# Varying a minibinder against a bacterial excisionase-family domain

The starting design is a 71-residue minibinder that lays five strands against the helices of its target, a putative excisionase-family DNA-binding domain from bacteria.

Target: MDAAAEQIRRLEPIAPQEDERSEVRRLSALLDDALKGVEAGTGRCRLVGPLGETVDLPPSVFYVLERVAEVMAHGDAITIVPVGQDLTTQQAANILNISRQHLVTLLDGGRIPYRKVGSHRRLDIQDVLAFRQERARQRRQALDSLAALSEEGEGYPELD

Starting design: RKNFRAMKYKGHEMFAKLMGDYEHVLFIRKNKDGSKTYFRAIIDDFNFEILMFERISKKDFYSRLDKMINQ

Folding the sequences together gives this model.
């Protein structure tokens, strides 16, 4: 399996299975209860492995787990993307939930900043997330227009 | 399936699916007398321009909705 295929798999959303929901909520509650102690440096959580081995959770890892558990407890899926990573067009398309070809069309139209590294196009994750937010706004505006058009339409009796 | 959305928006019940570069939208306006009017639209997902908008029959609406859900 090549490195590119492994990277694409890592960006696939992770969601709790139906039979995991109560366990995820319990985990979220436990991490939330521990949050103030971890922030104050007065307590730490530990991870226990399957053979009984333990490791203290660094505070930074604890904060990631607490946020992930909270999101999953609400039934949402998680995608983890390292900060500062340059994205390929396929990775950016996955985040935007569009085809790679559609993303290339957007890039050719100047809709999202990118740079070239050799023959490859690379995108900053922050630019992709900003575009995702703007795209959601534009979609709402299009829905507003559709609603307005439906209010202007005349009835055609033969269609009913 | 991932591209399908159902929502209520400004008194309209709307169903949308991104198919290629185009958002296909089916929607219902509930009239004051309790009757319903059925529409479809196509939106360019590049500029979010409405490329097509038309009133359709109830039969046509549910036929298209079934295909949108089960495709």
């Amino acid at each position: 399996m090549d490195a590119a295929a492994e990277q694409i798999r890592r960006l696939e959303p992770i969601a709790p299975q139906e039979d995991e929901r109560s366990e995820v909520r319990r985990l979220s509650a436990l991490l939330d209860d521990a949050l103030k102690g971890v922030e104050a440096g007065t307590g730490r959580c530990r991870l226990v492995g399957p053979l009984g081995e333990t490791v203290d959770l660094p505070p930074s890892v604890f904060y990631v787990l607490e946020r992930v558990a909270e999101v999953m407890a609400h039934g949402d899926a998680i995608t983890i993307v390292p900060v500062g990573q340059d994205l390929t067009t396929q990775q950016a398309a996955n985040i935007l939930n569009i085809s790679r070809q559609h993303l290339v069309t957007l890039l050719d139209g100047g809709r999202i900043p990118y740079r070239k590294v050799g023959s490859h196009r690379r995108l900053d994750i922050q630019d992709v997330l900003a575009f995702r937010q703007e795209r959601a706004r534009q979609r709402r505006q299009a829905l507003d227009s559709l609603a307005a058009l439906s209010e202007e339409g005349e009835g055609y009796p033969e269609l009913d | 399936r991932k591209n399908f959305r159902a929502m209520k928006y400004k008194g309209h019940e709307m169903f949308a699916k991104l198919m290629g570069d185009y958002e296909h939208v089916l929607f219902i306006r509930k009239n004051k007398d309790g009757s319903k009017t059925y529409f479809r639209a196509i939106i360019d997902d590049f500029n979010f321009e409405i490329l097509m908008f038309e009133r359709i029959s109830k039969k046509d609406f549910y036929s298209r909705l079934d295909k949108m859900i089960n495709q």

Binder Val25, Phe27, Ala41 and Ile50 gather around target Leu146, while binder Lys10, Glu23 and Asp45 form salt bridges with target Asp144, Arg139 and Arg135, respectively. Throughout, residues numbered up to 71 are the binder's, and higher numbers are the target's.

Every structure and outcome here reflects a computed view of the interface, not a laboratory measurement. Each round mutates the parent, the best design so far, and only a predicted improvement replaces it.

## Round 1: p.Asn47Ile + p.Phe48Tyr

Loop residue Asn47 grazes target Arg111, and Phe48, on strand 5, rests against Arg135, Gln138 and Arg139. For the binder carrying both mutations, predicted association is disfavored relative to the parent. No reliable pose emerges, so contacts cannot explain the loss.

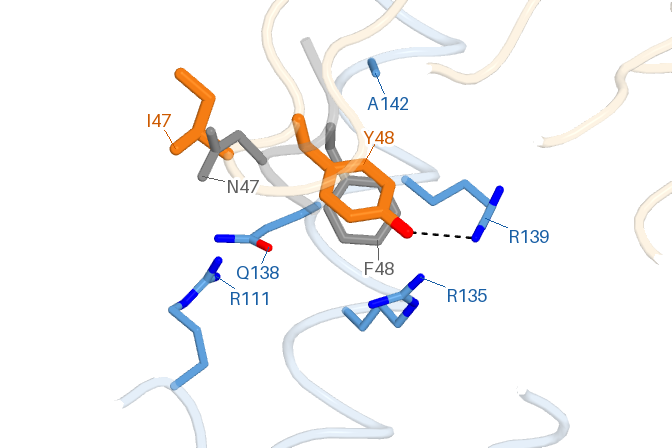
Binder p.Asn47Ile + p.Phe48Tyr near target Arg111, Arg135, Gln138 and Arg139, with old side chains gray, new ones orange and target residues blue. Here and below, any dashes link polar atoms that lie close in one sampled model; the text goes by what most predictions agree on, which may be fewer bonds.

## Round 2: p.Lys10Asn + p.Phe27Leu

Loop residue Lys10 pairs with target Asp144, and Phe27, on strand 3, meets Leu146. These mutations seem inconsequential for predicted binding. Asn10 loses the salt bridge, suggesting it is dispensable, while Leu27 keeps a hydrophobic contact with Leu146.

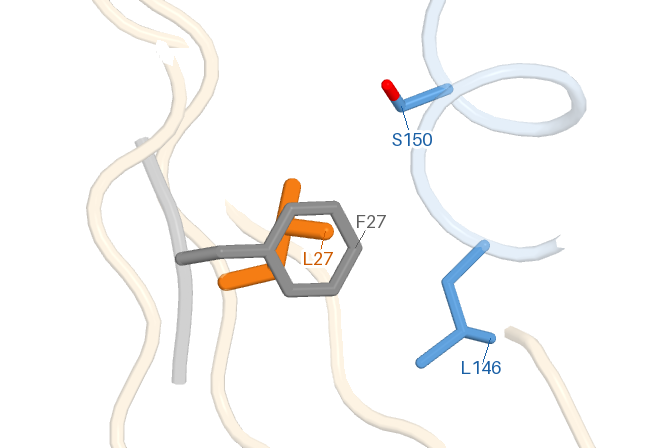
Binder p.Phe27Leu beside target Leu146 and Ser150.

## Round 3: p.His12Tyr + p.Phe27Leu

His12, on strand 2, touches target Ala147 and hydrogen-bonds to Ser150, while Phe27 covers Leu146. With both mutations present, modelled binding appears unaffected. Tyr12 keeps Ala147 and bonds to Glu151 instead, plausibly an even trade, and Leu27 again reaches Leu146.

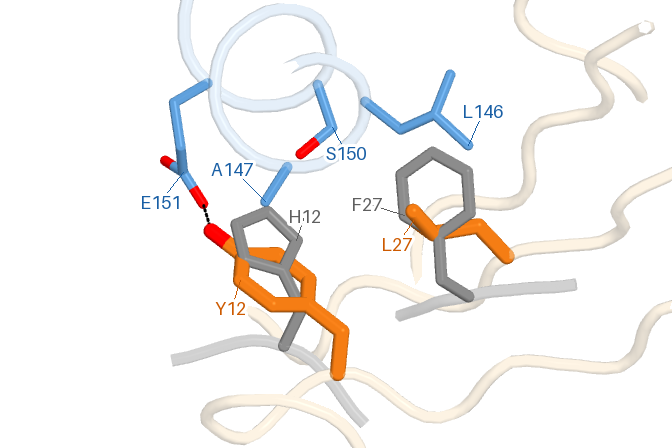
Binder p.His12Tyr + p.Phe27Leu with target Leu146, Ala147, Ser150 and Glu151.

## Round 4: p.Met14Ile + p.Ile43Leu

Met14, on strand 2, contacts target Leu143, and Ile43, on strand 4, contacts Ala142. What the pair produces is unaltered predicted binding. The pose shifts, with Ile14 still on Leu143 and Leu43 only skimming Ala142. Contacts gained and lost elsewhere may cancel out.

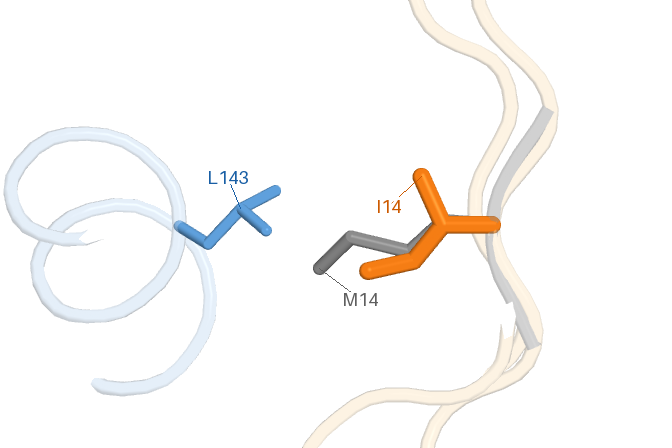
Binder p.Met14Ile by target Leu143, with the old binder overlaid on the new pose.

## Round 5: p.Tyr9Asp + p.Phe48Gly

Tyr9, on strand 1, lies against target Leu143 and Asp144, hydrogen-bonding to Asp144 and the Arg140 backbone. Phe48 contacts Arg135, Gln138 and Arg139. Predicted affinity after these mutations is reduced. The variant has no dependable pose. Removing two aromatic contacts at once may be responsible, but neither can be singled out.

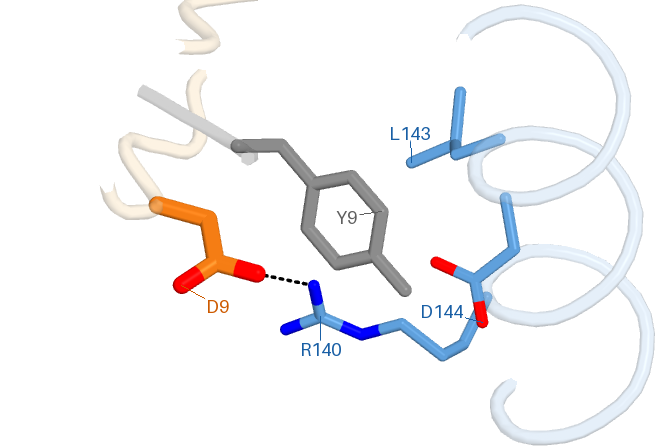
Binder p.Tyr9Asp near target Arg140, Leu143 and Asp144.

## Round 6: p.Arg5His

Arg5, on strand 1, presses against target Arg139, bringing two positive charges together. The variant is predicted to bind neither better nor worse than the parent. His5 only brushes Asn97 and Arg139, and binder Asp21 loses hold of His102, so lost contacts may offset any relief from repulsion.

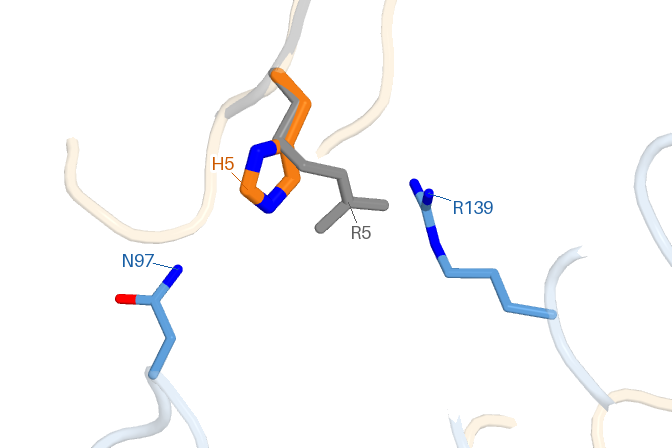
Binder p.Arg5His near target Asn97 and Arg139, with the old binder overlaid on the new pose.

## Round 7: p.Tyr9Asp + p.Met19Glu

Tyr9 engages target Arg140, Leu143 and Asp144, whereas Met19, on strand 2, has no lasting contact. For this variant, computed association is on par with the parent. Neither new residue holds the target. Extra packing by binder Phe27 and Phe53 may compensate for the missing tyrosine.

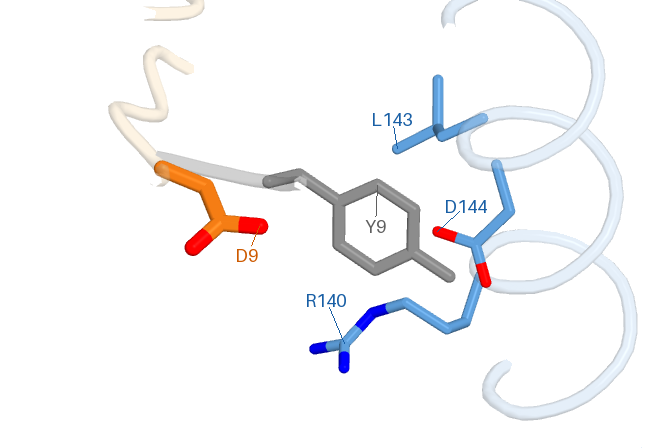
Binder p.Tyr9Asp with target Arg140, Leu143 and Asp144.

## Round 8: p.Asp21Ser

Loop residue Asp21 touches target His102 and hydrogen-bonds to it. Placed in the parent, the mutation seems favorable to predicted binding, and it is carried forward. Ser21 keeps the hydrogen bond. A small neutral partner may suit this histidine because a hydroxyl costs less to pull out of water than a carboxylate.

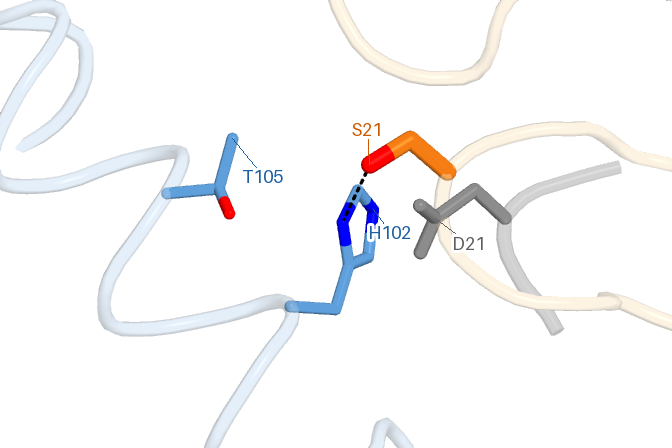
Binder p.Asp21Ser beside target His102 and Thr105.

## Round 9: p.Phe53Val + p.Arg55Trp

On strand 5, Phe53 covers target Leu149 and Ser150, and Arg55 grazes Tyr156. In the presence of these mutations, modelled binding appears unaffected. Val53 makes only slight contact, while Trp55 settles against Gly153, Gly155 and Tyr156, perhaps replacing the lost packing.

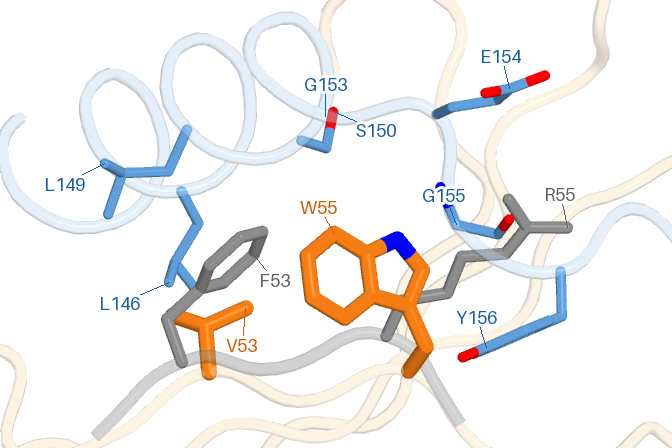
Binder p.Phe53Val + p.Arg55Trp with target Leu149, Ser150, Gly153, Gly155 and Tyr156.

## Round 10: p.Phe46Ser + p.Phe48Gly

Loop residue Phe46 contacts target Leu106, Gly109 and Arg111, and Phe48 leans on Arg135 and Gln138. What the pair produces is tighter predicted binding, so both join the parent. Ser46 retains a backbone hydrogen bond to Arg111, Gly48 hardly reaches the target, and the binder's Asp45 backbone gains a bond to Gln138. Less bulk may let the loop seat better, though the credit cannot be divided.

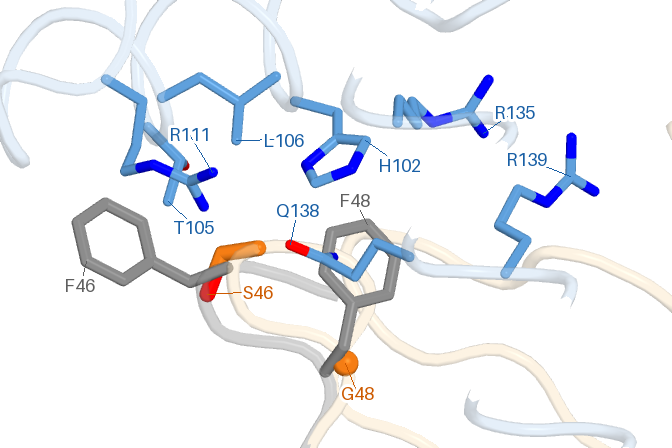
Binder p.Phe46Ser + p.Phe48Gly near target Leu106, Arg111, Arg135 and Gln138.

## Round 11: p.Phe27Val + p.Ile50Phe

Phe27 and Ile50, the latter on strand 5, both touch target Leu146, and Ile50 also meets Ser145. Predicted affinity after the mutations is sharply reduced. Val27 falls out of contact, while Phe50 spreads across Ala142, Ser145, Leu146 and Leu149. Binder Ala41 and Ile43 lose their contacts, suggesting that the redistributed bulk spoils the central fit.

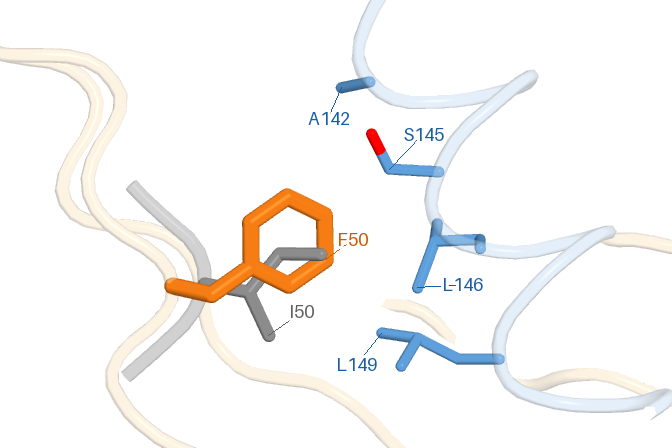
Binder p.Ile50Phe with target Ala142, Ser145, Leu146 and Leu149.

## Round 12: p.Glu23Leu + p.Arg29Lys

On strand 3, Glu23 pairs with target Arg139, while Arg29 touches Ser150 and Glu154 and hydrogen-bonds to the Ser150 backbone. In the prediction, this variant looks like a far worse binder than the parent. Leu23 cannot form a salt bridge, and Lys29 trades the backbone bond for a bridge to Glu151. Binder Ser21 and Asp45 lose their bonds to His102, and Asp45 its bridge to Arg135, so a wider polar network probably suffers.

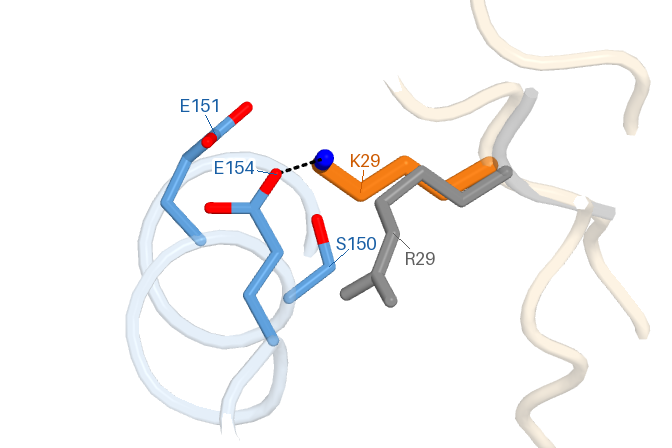
Binder p.Arg29Lys beside target Ser150, Glu151 and Glu154.

## Round 13: p.Tyr9Met + p.Leu18Gln

Tyr9 contacts target Leu143 and Asp144, and Leu18, on strand 2, rests on Ile98. For the binder carrying this pair, computed association is strongly disfavored relative to the parent. Met9 touches Arg140 and Leu143, while Gln18 leaves Ile98 to hydrogen-bond with His102. Since round 7 tolerates losing Tyr9, the missing hydrophobic contact at position 18 is the likelier cause, although it is not isolated.

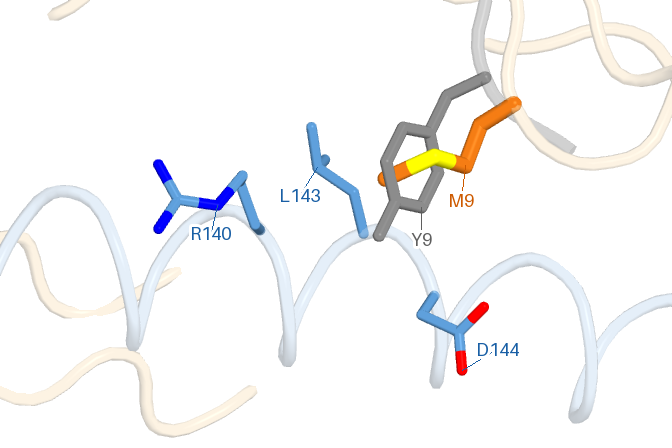
Binder p.Tyr9Met near target Arg140, Leu143 and Asp144.

## Round 14: p.Asn3Gln + p.Arg55Met

Loop residue Asn3 brushes target Asn97, while Arg55 touches Leu159 and bonds to the Pro157 backbone. These mutations seem inconsequential for predicted binding. Gln3 gains a hydrogen bond to the Asn97 backbone as Met55 gives up the one to Pro157, possibly balancing out.

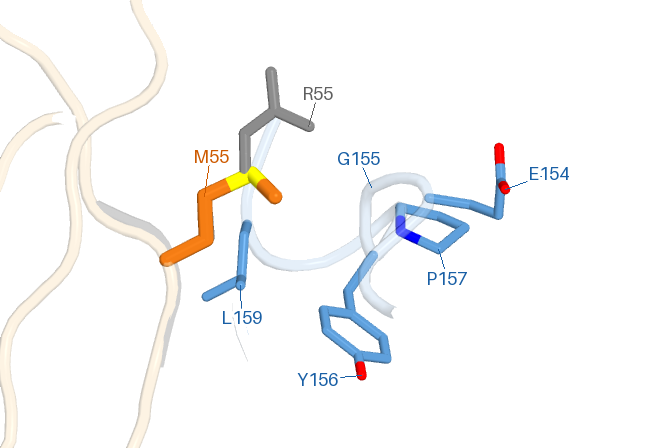
Binder p.Arg55Met with target Glu154, Pro157 and Leu159.

## Round 15: p.Ser21Asp + p.Ser46Phe

Ser21 hydrogen-bonds to target His102, and the Ser46 backbone to Arg111. With both starting residues restored, modelled binding appears greatly diminished. Both bonds persist and Phe46 regains its packing, but the binder's Asp45 backbone loses Gln138. The contacts hardly explain so large a drop, though it fits a preference for small neutral residues in these loops.

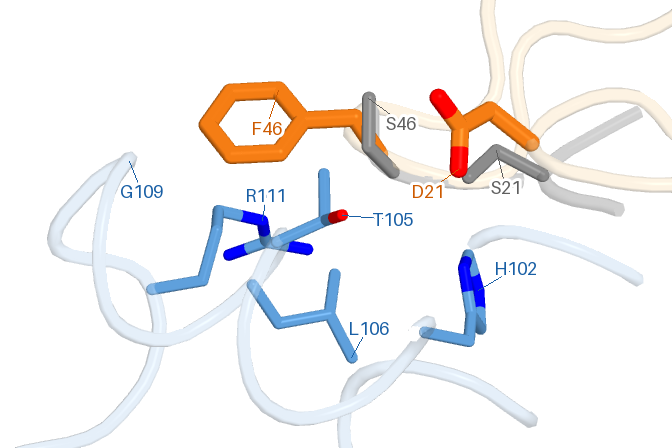
Binder p.Ser21Asp + p.Ser46Phe near target His102, Leu106, Gly109 and Arg111.

## Round 16: p.Met7Leu + p.His12Arg

Met7, on strand 1, skims target Leu143, and His12 contacts Ala147 and Ser150. What these mutations produce is unaltered predicted binding. Leu7 stays marginal, while Arg12 adds a bond to the Ala147 backbone and a salt bridge with Glu151. Such polar additions may gain little in competition with water.

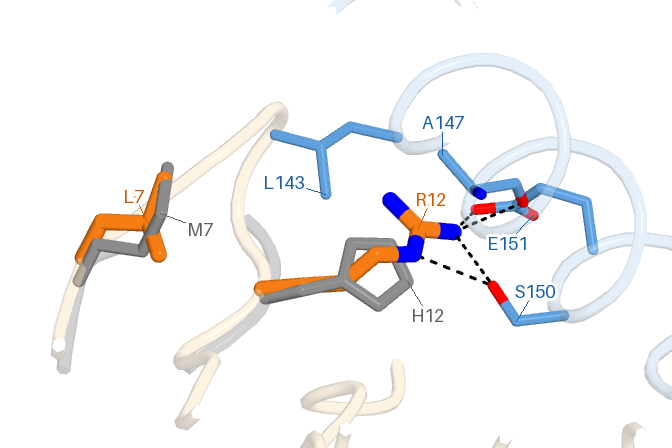
Binder p.Met7Leu + p.His12Arg with target Leu143, Ala147, Ser150 and Glu151.

## Round 17: p.Thr37Ser

Thr37, on strand 4, makes no persistent contact with the target. Predicted affinity after the mutation is unchanged. A few contacts lapse elsewhere, but Ser37 also stays clear of the target, which probably explains the tolerance.

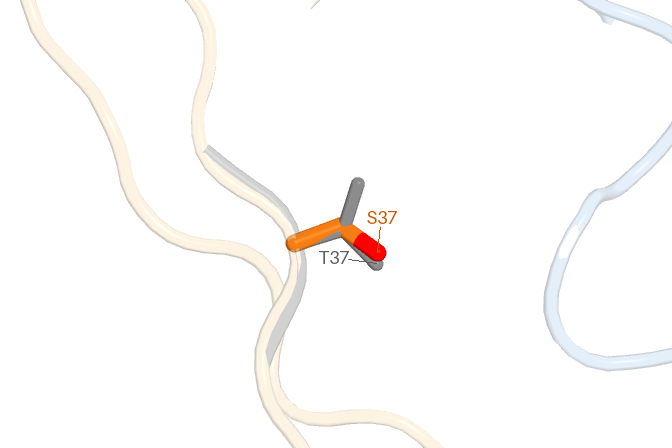
Binder p.Thr37Ser, with the old binder overlaid on the new pose and no target residue near enough to draw.

## Round 18: p.Asn3His + p.Arg5Glu

Asn3 lightly touches target Asn97, and Arg5 sits near the like-charged Arg139. This variant is predicted to be a better binder than the parent, and both mutations are kept. His3 lies against Asn97, and Glu5 forms a salt bridge with Arg139. Turning repulsion into attraction plausibly does more than removing it, as in round 6, but His3 may also contribute.

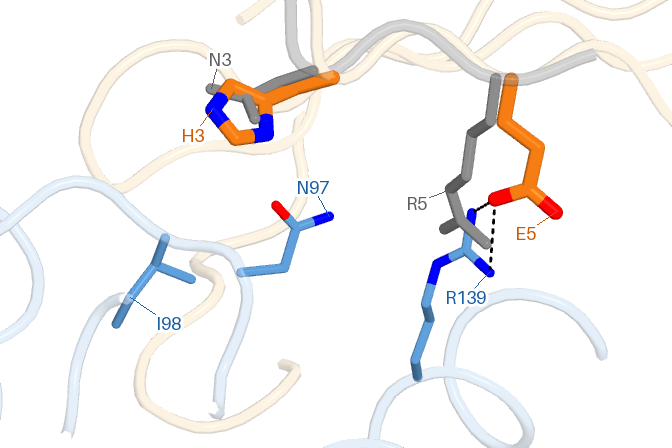
Binder p.Asn3His + p.Arg5Glu near target Asn97, Ile98 and Arg139.

## What this target wants from a binder

The best design carries p.Asn3His + p.Arg5Glu + p.Asp21Ser + p.Phe46Ser + p.Phe48Gly. It is predicted to bind far better than the start, with a confidently modelled interface.

Final design: RKHFEAMKYKGHEMFAKLMGSYEHVLFIRKNKDGSKTYFRAIIDDSNGEILMFERISKKDFYSRLDKMINQ

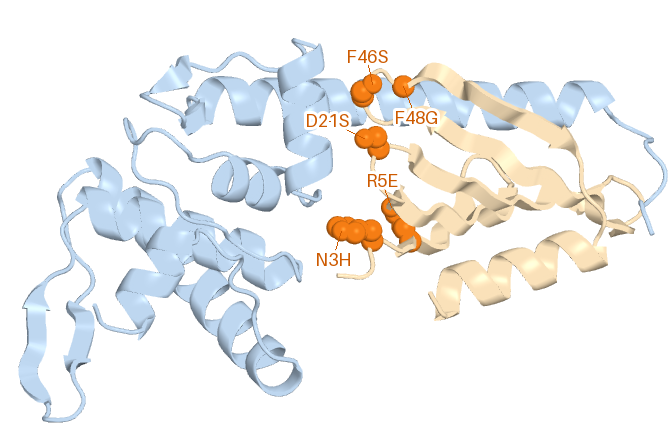
The final complex, with the target pale blue, the binder pale orange and side chains that differ from the start as orange spheres.

The predictions favor a closely fitted hydrophobic center, with binder Val25, Phe27, Ala41, Ile43 and Ile50 covering target Ala142 and Leu146, and Leu18 covering Ile98. Leucine is tolerated at 27 or 43.

Around that center, they favor acidic side chains facing the target's arginines: Glu5 and Glu23 for Arg139, and Asp45 for Arg135. The preferred design also has small neutral residues at 21, 46 and 48, with His3 against target Asn97 and Arg29 bonded to the Ser150 backbone. Gly48 is favored only in the company of Ser21 and Ser46 among these variants. Binder positions 10, 12 and 55 are more permissive.

The combinations to avoid are a smaller residue at 27 with a bulkier one at 50, loss of the acid at 23 along with Arg29, and a polar residue at 18 along with loss of Tyr9. Extra contacts alone do not promise tighter predicted binding, which seems to depend more on matching the target's shape and charge.